# An antibody Fv against a DUF6883 domain

How can antibody loops complement a surface that puts oily and charged groups side by side? The target, a DUF6883 domain-containing protein from Methylobacterium radiodurans, poses this problem where a helix, several strands and their connecting loops meet. Aliphatic and aromatic side chains lie among arginines and glutamates, and any polar group that a binder strips of water needs a new partner.

Target sequence: MTEALIGHLIGERSAVRTDVVHGRRRLIAEGPLATPDGREPRVRTVWQYTAAGTGRRLVTAVSLTR

Starting Fv: VH: QVQLQQSGAEVKKPGESLKISCKGSGYNFIVRPIGWVRQMPGKGLEWMGIILPIFDEIRYSPSFQGQVTISADKSISTAYMQWSSLKASDTAMYYCARVLLKGLYFGDGRFAGAFDIWGQGTMVTVSS VL: DIQMTQSPSTLSASVGDRVTITCRASQSIRNYLAWYQQKPGKAPKLLIYQASKLYSGVPSRFSGSESGTEFTLTISSLQPDDFATYYCQQDYGDSATFGQGTKLEIK

Predicted structure:
Amino acid sequence: MTEALIGHLIGERSAVRTDVVHGRRRLIAEGPLATPDGREPRVRTVWQYTAAGTGRRLVTAVSLTR
Amino acid sequence: QVQLQQSGAEVKKPGESLKISCKGSGYNFIVRPIGWVRQMPGKGLEWMGIILPIFDEIRYSPSFQGQVTISADKSISTAYMQWSSLKASDTAMYYCARVLLKGLYFGDGRFAGAFDIWGQGTMVTVSS
Amino acid sequence: DIQMTQSPSTLSASVGDRVTITCRASQSIRNYLAWYQQKPGKAPKLLIYQASKLYSGVPSRFSGSESGTEFTLTISSLQPDDFATYYCQQDYGDSATFGQGTKLEIK
């Protein structure tokens, strides 16, 4: 799952945007997530810089596919 | 087929300006930091600075702060290094390189990381 | 700035030899150290990241280790393709620094 989430975030098939929430920068990525069954559902992930400002931590992951 | 394609060799005179480019392809350019590395003829590698394109966030090595400008154009997946007035001591090979991302957390260096993919280099020669 | 002192500057060895190259950091950098190989006229290639993790596609004869602020690159059985210059790089701080390099030459 961790490798799939990184692949989703940095993959060419994901659209990425940014915002600021509570003084922290976030990355919002929307695109396919690799799954063992090969379905690749479309998901939105939200990543937030840590308090130290040096790392990104997954905050949420939501399916966009119905 | 991830690659970084750099602009061609340059021969310039002292005092001239120069902008060299590094185009990324085969990956999501704007979410990956790009660094620049200088190698003077016969010398080692020198870390110059790094940019994270999506935030337009730039860090320079203290040795290069104020000497060069790093920038990016996200719309064409291209990073740049620019001199306003070249010196003979700027004669060197210049590499761009992509930061390796592993795990969900970067180290304490914010942008710092190993470079997994390198451009072919741009040779800049500055002589009278 | 975190200084990286690399030794030796030049190393002569024969095919089949076990070779070690050392970098020492001027302060703790945890495991935030990478090793690169560079051949004349070519860009560097990543060998090792996070002190000991082998980058994808790199032969298993390459390995890295750490003890305190001392980091070692080892080539277990030297091959003809391994004659090159090797650099360490700390990536712990806001900026990185390279060691000065070790040229590995055929004996």
């Amino acid at each position: 799952m961790t490798e799939a989430l990184i692949g989703h975030l940095i993959g060419e098939r994901s659209a990425v945007r940014t915002d600021v929430v509570h003084g922290r920068r976030r990355l919002i990525a929307e695109g396919p997530l690799a799954t063992p069954d090969g379905r690749e559902p479309r998901v939105r992930t939200v990543w937030q810089y840590t308090a130290a400002g040096t790392g990104r931590r997954l905050v949420t992951a939501v399916s966009l596919t119905r | 087929q991830v690659q970084l394609q750099q602009s061609g060799a340059e021969v310039k005179k002292p005092g001239e300006s120069l902008k060299i480019s590094c185009k990324g392809s085969g990956y999501n350019f704007i979410v990956r930091p790009i660094g620049w590395v200088r190698q003077m003829p016969g010398k080692g590698l020198e870390w110059m600075g790094i940019i994270l394109p999506i935030f337009d966030e730039i860090r320079y090595s203290p040795s290069f702060q104020g000497q060069v400008t790093i920038s990016a154009d996200k719309s064409i997946s291209t990073a740049y290094m620019q001199w306003s007035s070249l010196k003979a001591s700027d004669t060197a090979m210049y590499y761009c390189a992509r930061v390796l991302l592993k795990g969900l957390y970067f180290g304490d260096g914010r942008f710092a990381g190993a470079f997994d993919i390198w451009g072919q280099g741009t040779m800049v020669t500055v002589s009278s | 700035d975190i200084q990286m002192t690399q030794s030796p500057s030049t190393l002569s060895a024969s095919v089949g030899d076990r070779v070690t190259i050392t970098c020492r950091a001027s302060q703790s950098i945890r495991n935030y150290l990478a090793w690169y190989q560079q051949k004349p006229g070519k860009a560097p290639k990543l060998l090792i990241y996070q002190a000991s993790k082998l980058y994808s596609g790199v032969p298993s004869r390459f390995s890295g280790s750490e003890s305190g602020t001392e980091f070692t690159l080892t080539i277990s059985s030297l091959q003809p393709d391994d004659f090159a210059t090797y650099y360490c790089q700390q990536d712990y701080g806001d900026s990185a620094t390279f060691g000065q390099g070790t040229k590995l030459e055929i004996k």

Structures and effects on binding all come from computation, and none has been measured. The prefixes H: and L: denote the antibody's heavy and light chains, and unprefixed residues belong to the target. Numbering is sequential along each chain.

Each mutant is built on, and compared with, the best design so far, called the reference. The first reference is the starting Fv, which the modelling cannot place reliably on the target.

## H:G103I

This CDR-H3 mutant ranks level with the start and is not kept. Isoleucine adds a branched hydrocarbon where glycine has no side chain, but the Fv still finds no dependable position, so there are no contacts to compare.

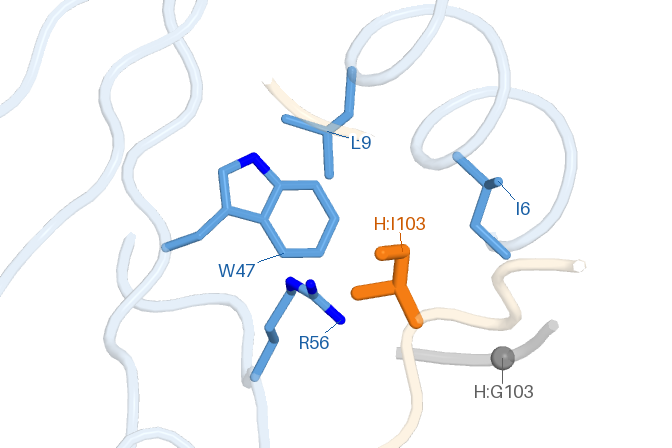
H:G103I near Ile6, Leu9, Trp47 and Arg56, with the old side chain in gray, the new one in orange and target residues in blue. The close-ups each come from a single predicted structure, whose polar contacts are dashed; only those that persist from model to model count as bonds in the text.

## H:N28K + H:L52D + H:D56S

The triple mutant outperforms the start in silico and becomes the reference. A defined complex now appears. In CDR-H1, H:Lys28 hydrogen-bonds to the backbone of Leu9, Gly11 and Ser14, lies against Ile10 and Val16, and bonds to Glu12 through its own backbone. Lysine's ammonium group plausibly suits the carbonyls exposed where a helix ends.

In CDR-H2, H:Asp52 rests against Tyr49, hydrogen-bonds to it and forms a salt bridge with Arg56, polar bonds that a leucine side chain cannot make. H:Ser56 has no lasting target contact. Because the mutations arrive together, none can be credited alone.

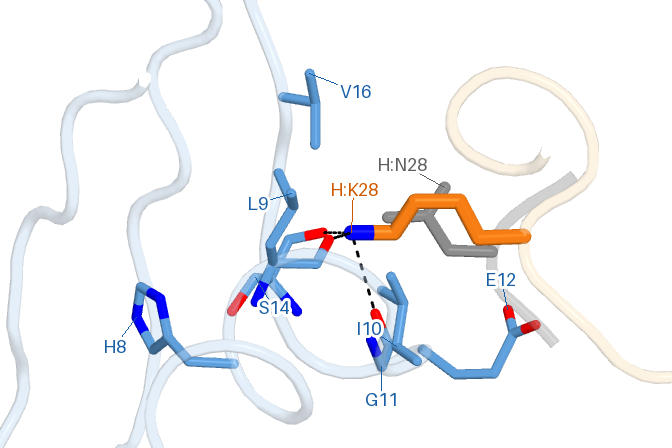
H:N28K beside the target stretch from His8 to Glu12, with Ser14 and Val16.

## H:K28V + H:V31E + H:F55W

Predicted binding is far weaker, and the mutant is discarded. The Fv no longer has a reliable placement. Valine cannot reproduce the side-chain hydrogen bonds of H:Lys28. Glutamate brings a charge to where H:Val31 meets nonpolar Ile10 and Val16, and tryptophan may crowd the space that H:Phe55 fills against Thr18, Arg25 and Tyr49. Any or all of these could be responsible.

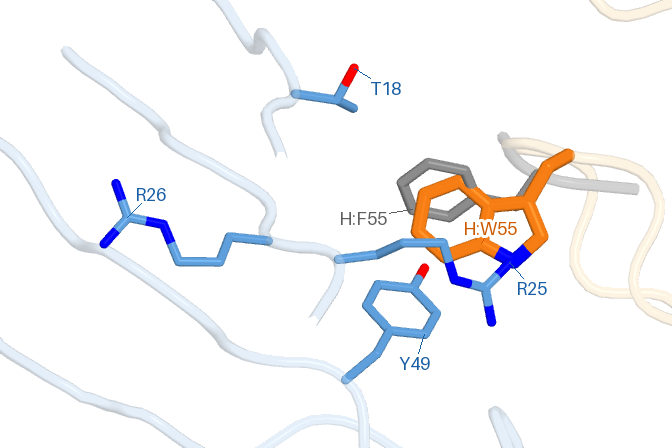
H:F55W near Thr18, Arg25, Arg26 and Tyr49, with the mutant laid onto the reference pose.

## H:Y105I

The ranking is essentially unchanged, so tyrosine stays at this CDR-H3 position. H:Tyr105 lies against Ile6 and Trp47 and makes a main-chain hydrogen bond with Leu58. Isoleucine keeps the nonpolar contacts but loses the bond, while H:Phe55 gains contact with Leu27. The aromatic ring appears dispensable here.

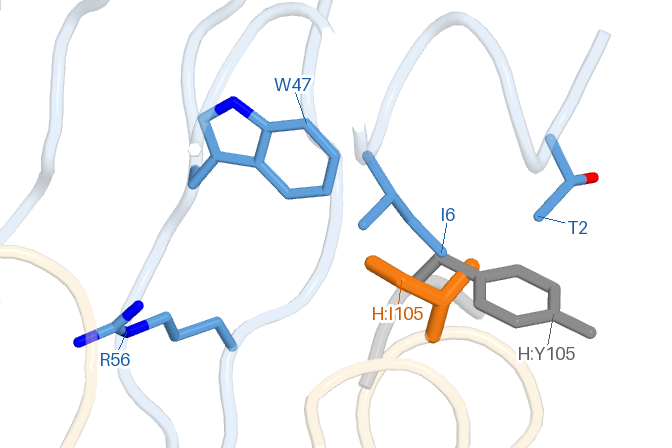
H:Y105I with Thr2, Ile6, Trp47 and Arg56.

## H:R32Q

This CDR-H1 mutant ties with the reference and is set aside. Glutamine leans on Ile10 just as arginine does, suggesting that the contact needs no positive charge. Elsewhere, gains and losses seem to balance: H:Lys28 exchanges its bonds to Leu9 and Glu12 for a main-chain bond with Ile10, H:Phe55 reaches Leu27, H:Leu104 reaches Gly55, and H:Glu57 loses packing against Arg25.

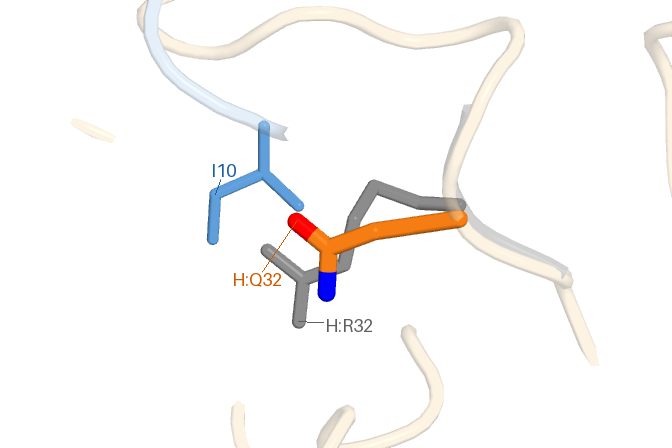
H:R32Q next to Ile10.

## H:G109K

Predicted binding is neither stronger nor weaker, and the reference stands. H:Gly109, in CDR-H3, makes a main-chain hydrogen bond with Arg56. Lysine gives this up and only grazes Thr50, Gly55 and Arg56, while H:Tyr105 loses contact with Ile6. The position evidently tolerates a long side chain, though this charged one finds no firm partner.

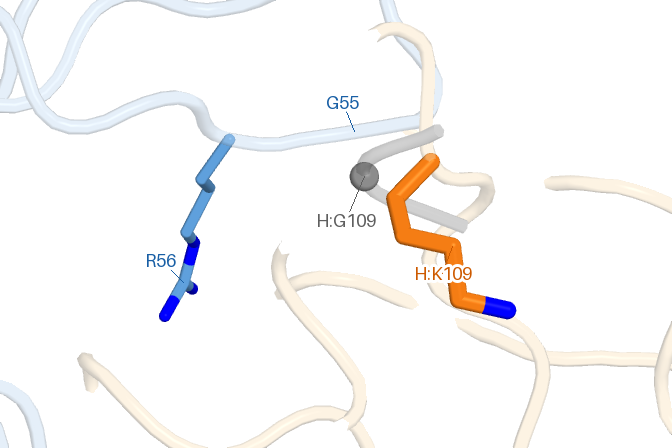
H:G109K beside Gly55 and Arg56.

## H:Y27K

The mutant ranks lower and is dropped. H:Tyr27 merely brushes Glu12, yet with lysine in its place the complex becomes uncertain, despite the prospect of pairing opposite charges. Target contacts do not explain this. The ring may help shape CDR-H1 and so position neighbouring H:Lys28.

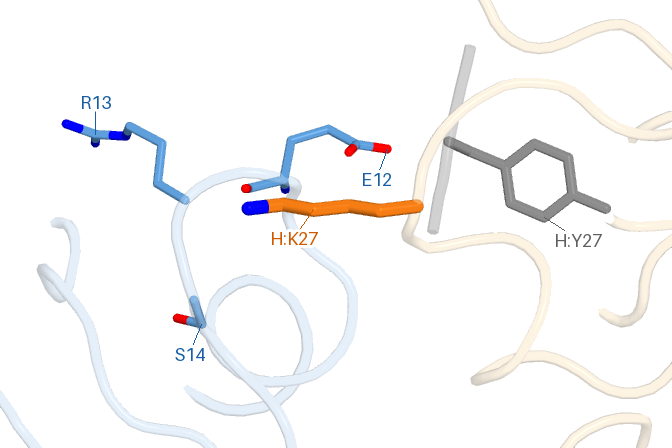
H:Y27K near Glu12, Arg13 and Ser14, with the mutant superimposed on the reference pose.

## H:F111L

Leucine at this CDR-H3 position is superior by the score and is carried forward. Like phenylalanine, it covers Thr54, Gly55 and Arg56 and makes a main-chain hydrogen bond with Thr54. It also reaches Tyr49, although H:Tyr105 loses its contacts with Ile6 and Trp47. A smaller, branched hydrocarbon may fit this loop and strand surface more comfortably than a rigid ring.

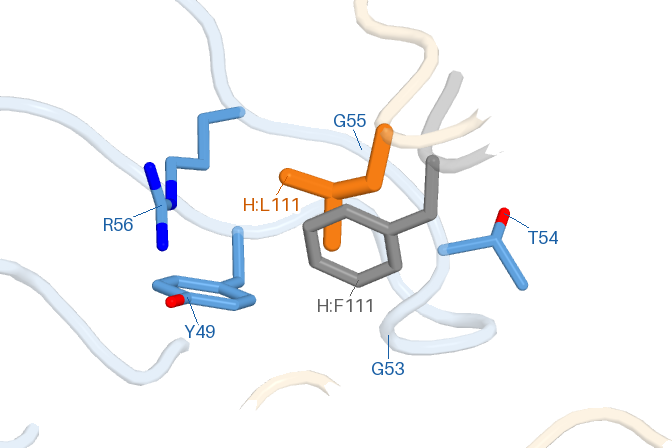
H:F111L with Tyr49 and the segment from Gly53 to Arg56.

## H:G109L

Predicted binding is much stronger, making this mutant the new reference. In the outgoing reference, H:Gly109 offers only main-chain hydrogen bonds, to Gly55 and Arg56. Leucine keeps the bond to Arg56 and sets its side chain against Ile6 and Trp47. Nearby, the backbone of H:Phe106 gains a hydrogen bond to Arg57, and H:Asp108 gains packing and a salt bridge with the same arginine.

Burying the nonpolar patch between helix and strand is the likely benefit. Lysine brought no gain at this position, albeit in an earlier reference, which suggests that hydrophobic character matters more than added bulk.

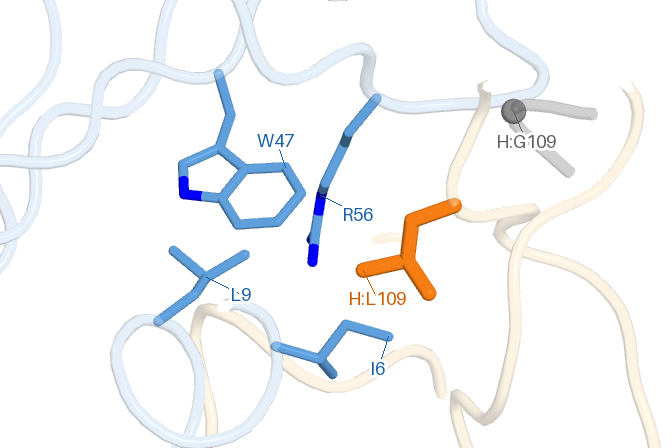
H:G109L among Ile6, Leu9, Trp47 and Arg56, with the previous binder laid onto the new pose.

## H:D52Y

This mutant ranks far worse and is rejected. Aspartate's hydrogen bond to Tyr49 and salt bridge with Arg56 both disappear, and tyrosine only skims Tyr49, Gly53 and Thr54. The losses extend to CDR-H3, where H:Leu104 leaves Thr2, and H:Phe106 and H:Asp108 lose contacts with Arg57. A large neutral ring seems a poor substitute for a compact carboxylate.

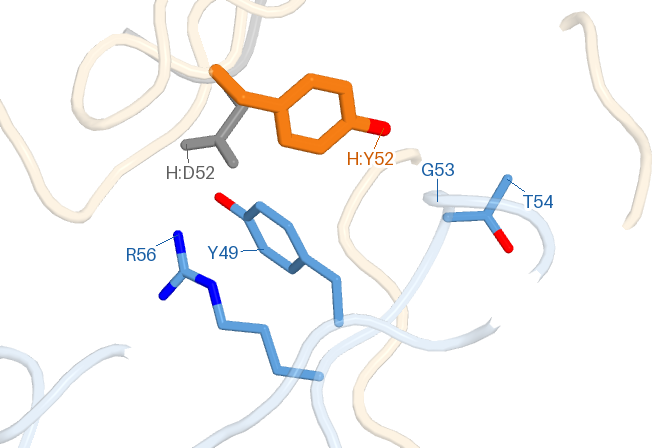
H:D52Y near Tyr49, Gly53, Thr54 and Arg56.

## H:D108L

The mutant ranks higher and takes over as the reference. Leucine forfeits the salt bridge to Arg57 but stays against that residue and adds Gly55. Along CDR-H3, H:Leu104 gains Ile6 and Trp47, and H:Gly107 forms a main-chain hydrogen bond with Leu58.

Salt bridges can be worth little when water competes for both partners, and arginine also offers a hydrocarbon stem to lean on. Here, better seating of the loop appears to outweigh the lost ion pair.

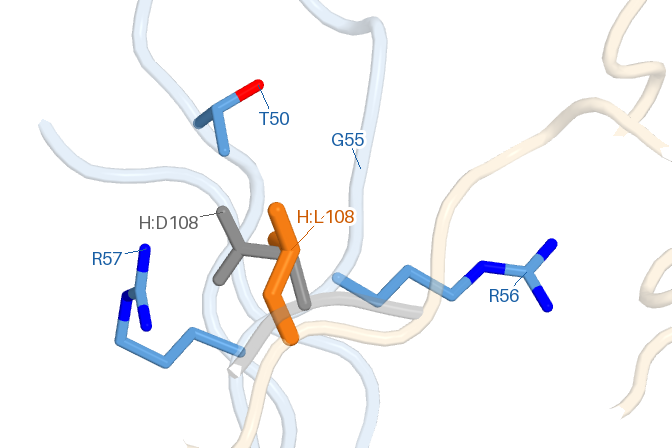
H:D108L with Thr50, Gly55, Arg56 and Arg57.

## H:D52Q

Glutamine underperforms in silico, so aspartate is retained. The longer, neutral amide makes only glancing contact with Tyr49 and Arg56, preserving neither the hydrogen bond nor the salt bridge. A new contact between H:Phe55 and Leu27 does not compensate. Taken with the tyrosine mutant, this suggests that polarity is not enough, and that charge, short reach or both are needed.

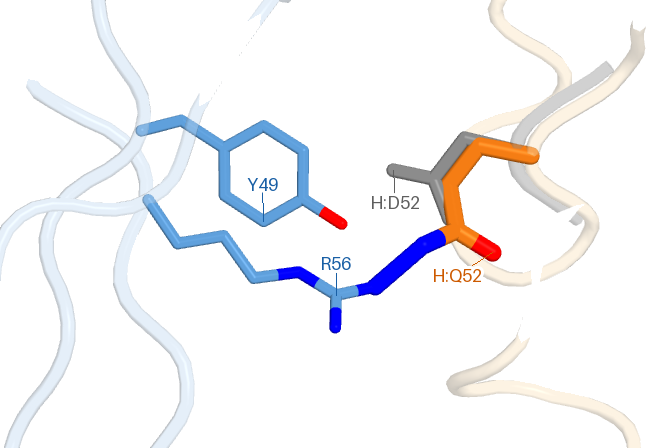
H:D52Q beside Tyr49 and Arg56.

## H:F106W

The rank holds about steady, and phenylalanine remains. Both residues hydrogen-bond to Arg57 through their backbone, and neither ring packs against the target. Enlarging a side chain probably achieves little when the main chain makes the contact.

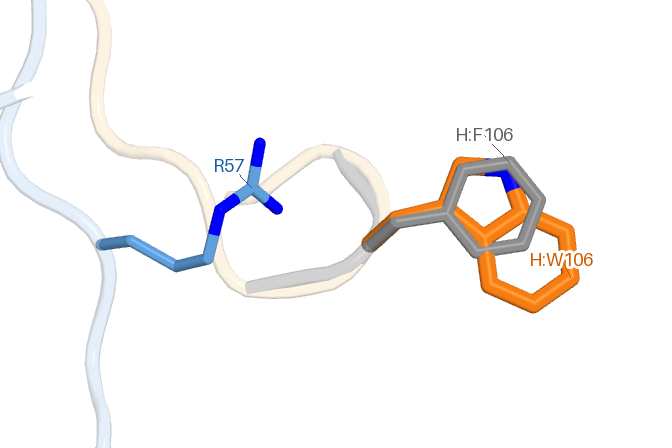
H:F106W next to Arg57.

## H:D52F + H:F55L + H:R110T

This combination is far inferior by the score and is not adopted. The Fv shifts on the target. H:Phe52 meets Leu58 in place of aspartate's partners, Tyr49 and Arg56. H:Leu55 keeps Arg25 and Tyr49 but loses Thr18. H:Thr110 rests on Arg57, whereas arginine only grazed Thr54 and Gly55.

New packing appears elsewhere, including H:Ile54 against Val16 and H:Leu108 against Val59, but H:Val31 loses its backbone bond to Arg56 and H:Glu57 its salt bridge with Arg25. Removal of H:Asp52 is a likely contributor, given the single mutants, though the other mutations may share the cost.

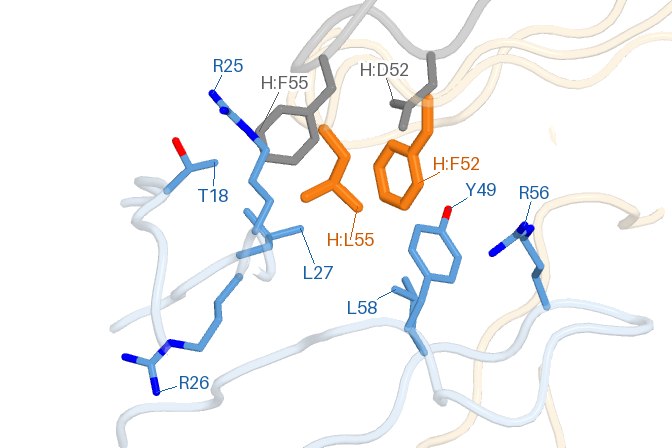
H:F55L and H:D52F among Thr18, Arg25, Arg26, Leu27, Tyr49, Arg56 and Leu58.

## H:Y27R + H:L101D + H:L111F

The triple mutant ranks much lower, leaving the reference in place. H:Arg27 makes no steady contact where tyrosine brushed Glu12. H:Phe111 keeps leucine's contacts, including Tyr49, and adds Gly53, so reaching Tyr49 is unlikely to be the whole of leucine's earlier advantage.

In CDR-H3, H:Leu101 only lightly touches Ile6, Ile10 and Arg56. Aspartate presses against both isoleucines and forms a salt bridge with Arg56, while H:Asp52 loses its own. H:Lys28 gains some packing, but H:Lys102 and H:Gly103 lose their bonds to Glu3. A carboxylate beside hydrocarbon, competing for an already paired arginine, may be costly, but its effect cannot be separated from the other mutations.

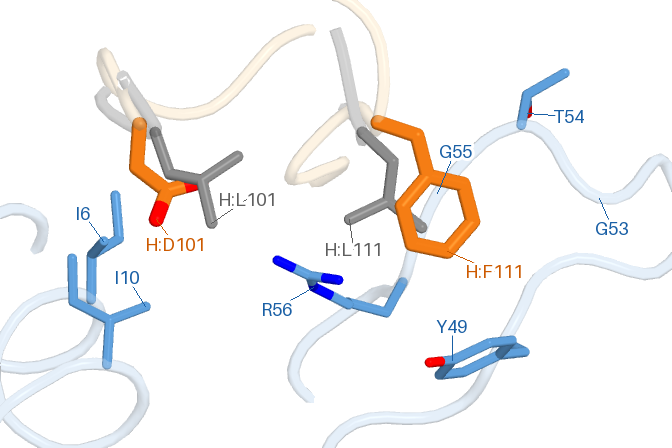
H:L111F and H:L101D with Ile6, Ile10, Tyr49 and the segment from Gly53 to Arg56.

## H:L111W

With tryptophan, predicted binding is far weaker, and leucine is kept. The main-chain bond and packing with Thr54 survive, but contact with Tyr49, Gly55 and Arg56 is lost. The indole is probably too large to settle there, consistent with leucine also outranking phenylalanine.

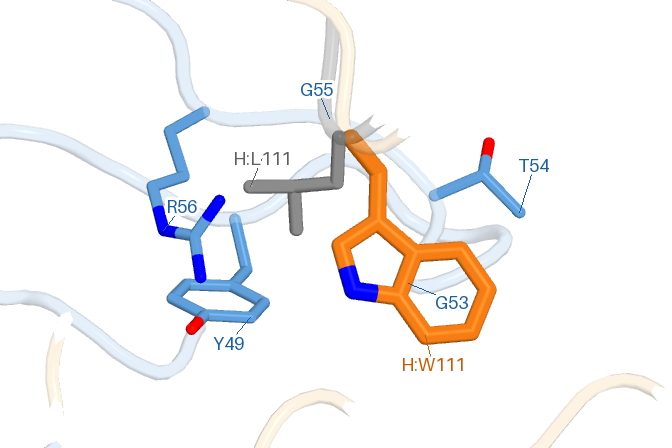
H:L111W near Tyr49, Gly53, Thr54, Gly55 and Arg56.

## The resulting complex

The best design is the reference established by H:D108L. It carries H:N28K + H:L52D + H:D56S + H:D108L + H:G109L + H:F111L, ranks far above the start and has a confidently predicted interface formed by the heavy-chain loops.

Final Fv: VH: QVQLQQSGAEVKKPGESLKISCKGSGYKFIVRPIGWVRQMPGKGLEWMGIIDPIFSEIRYSPSFQGQVTISADKSISTAYMQWSSLKASDTAMYYCARVLLKGLYFGLLRLAGAFDIWGQGTMVTVSS VL: DIQMTQSPSTLSASVGDRVTITCRASQSIRNYLAWYQQKPGKAPKLLIYQASKLYSGVPSRFSGSESGTEFTLTISSLQPDDFATYYCQQDYGDSATFGQGTKLEIK

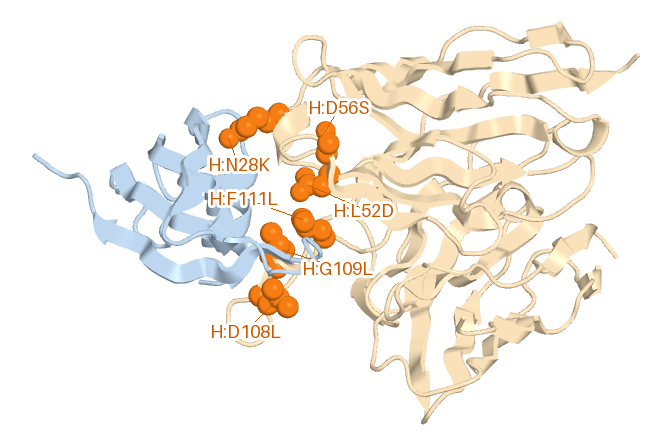
The whole final complex, with the target in pale blue, the binder in pale orange and side chains that differ from the start as orange spheres.

## What this target asks of a binder

The predictions favor medium-sized aliphatic side chains in CDR-H3: H:Leu109 against Ile6 and Trp47, H:Leu111 across Tyr49 and Thr54 to Arg56, and H:Leu108 against Gly55 and Arg57. H:Leu104 shares the Ile6 and Trp47 patch, and main-chain hydrogen bonds tie the loop to Thr54, Arg56 and Leu58.

Among polar groups, they most clearly favor a short carboxylate at H:52, paired with Tyr49 and Arg56. The modelled interface also uses H:Lys28 at the helix end, H:Val31 against Ile10 and Val16, H:Phe55 against Thr18, Arg25 and Tyr49, and salt bridges from H:Glu57 to Arg25 and H:Lys102 to Glu3, though none of these is tested alone. The substitutions tried at H:32, H:105 and H:106 make little difference.

The predictions argue against neutral replacements for H:Asp52, aromatic rings at H:111 and a positive charge in place of H:Tyr27. Ion pairs are best judged one by one: removing the aspartate that meets Arg56 lowers the rank, while exchanging the one that meets Arg57 for leucine raises it.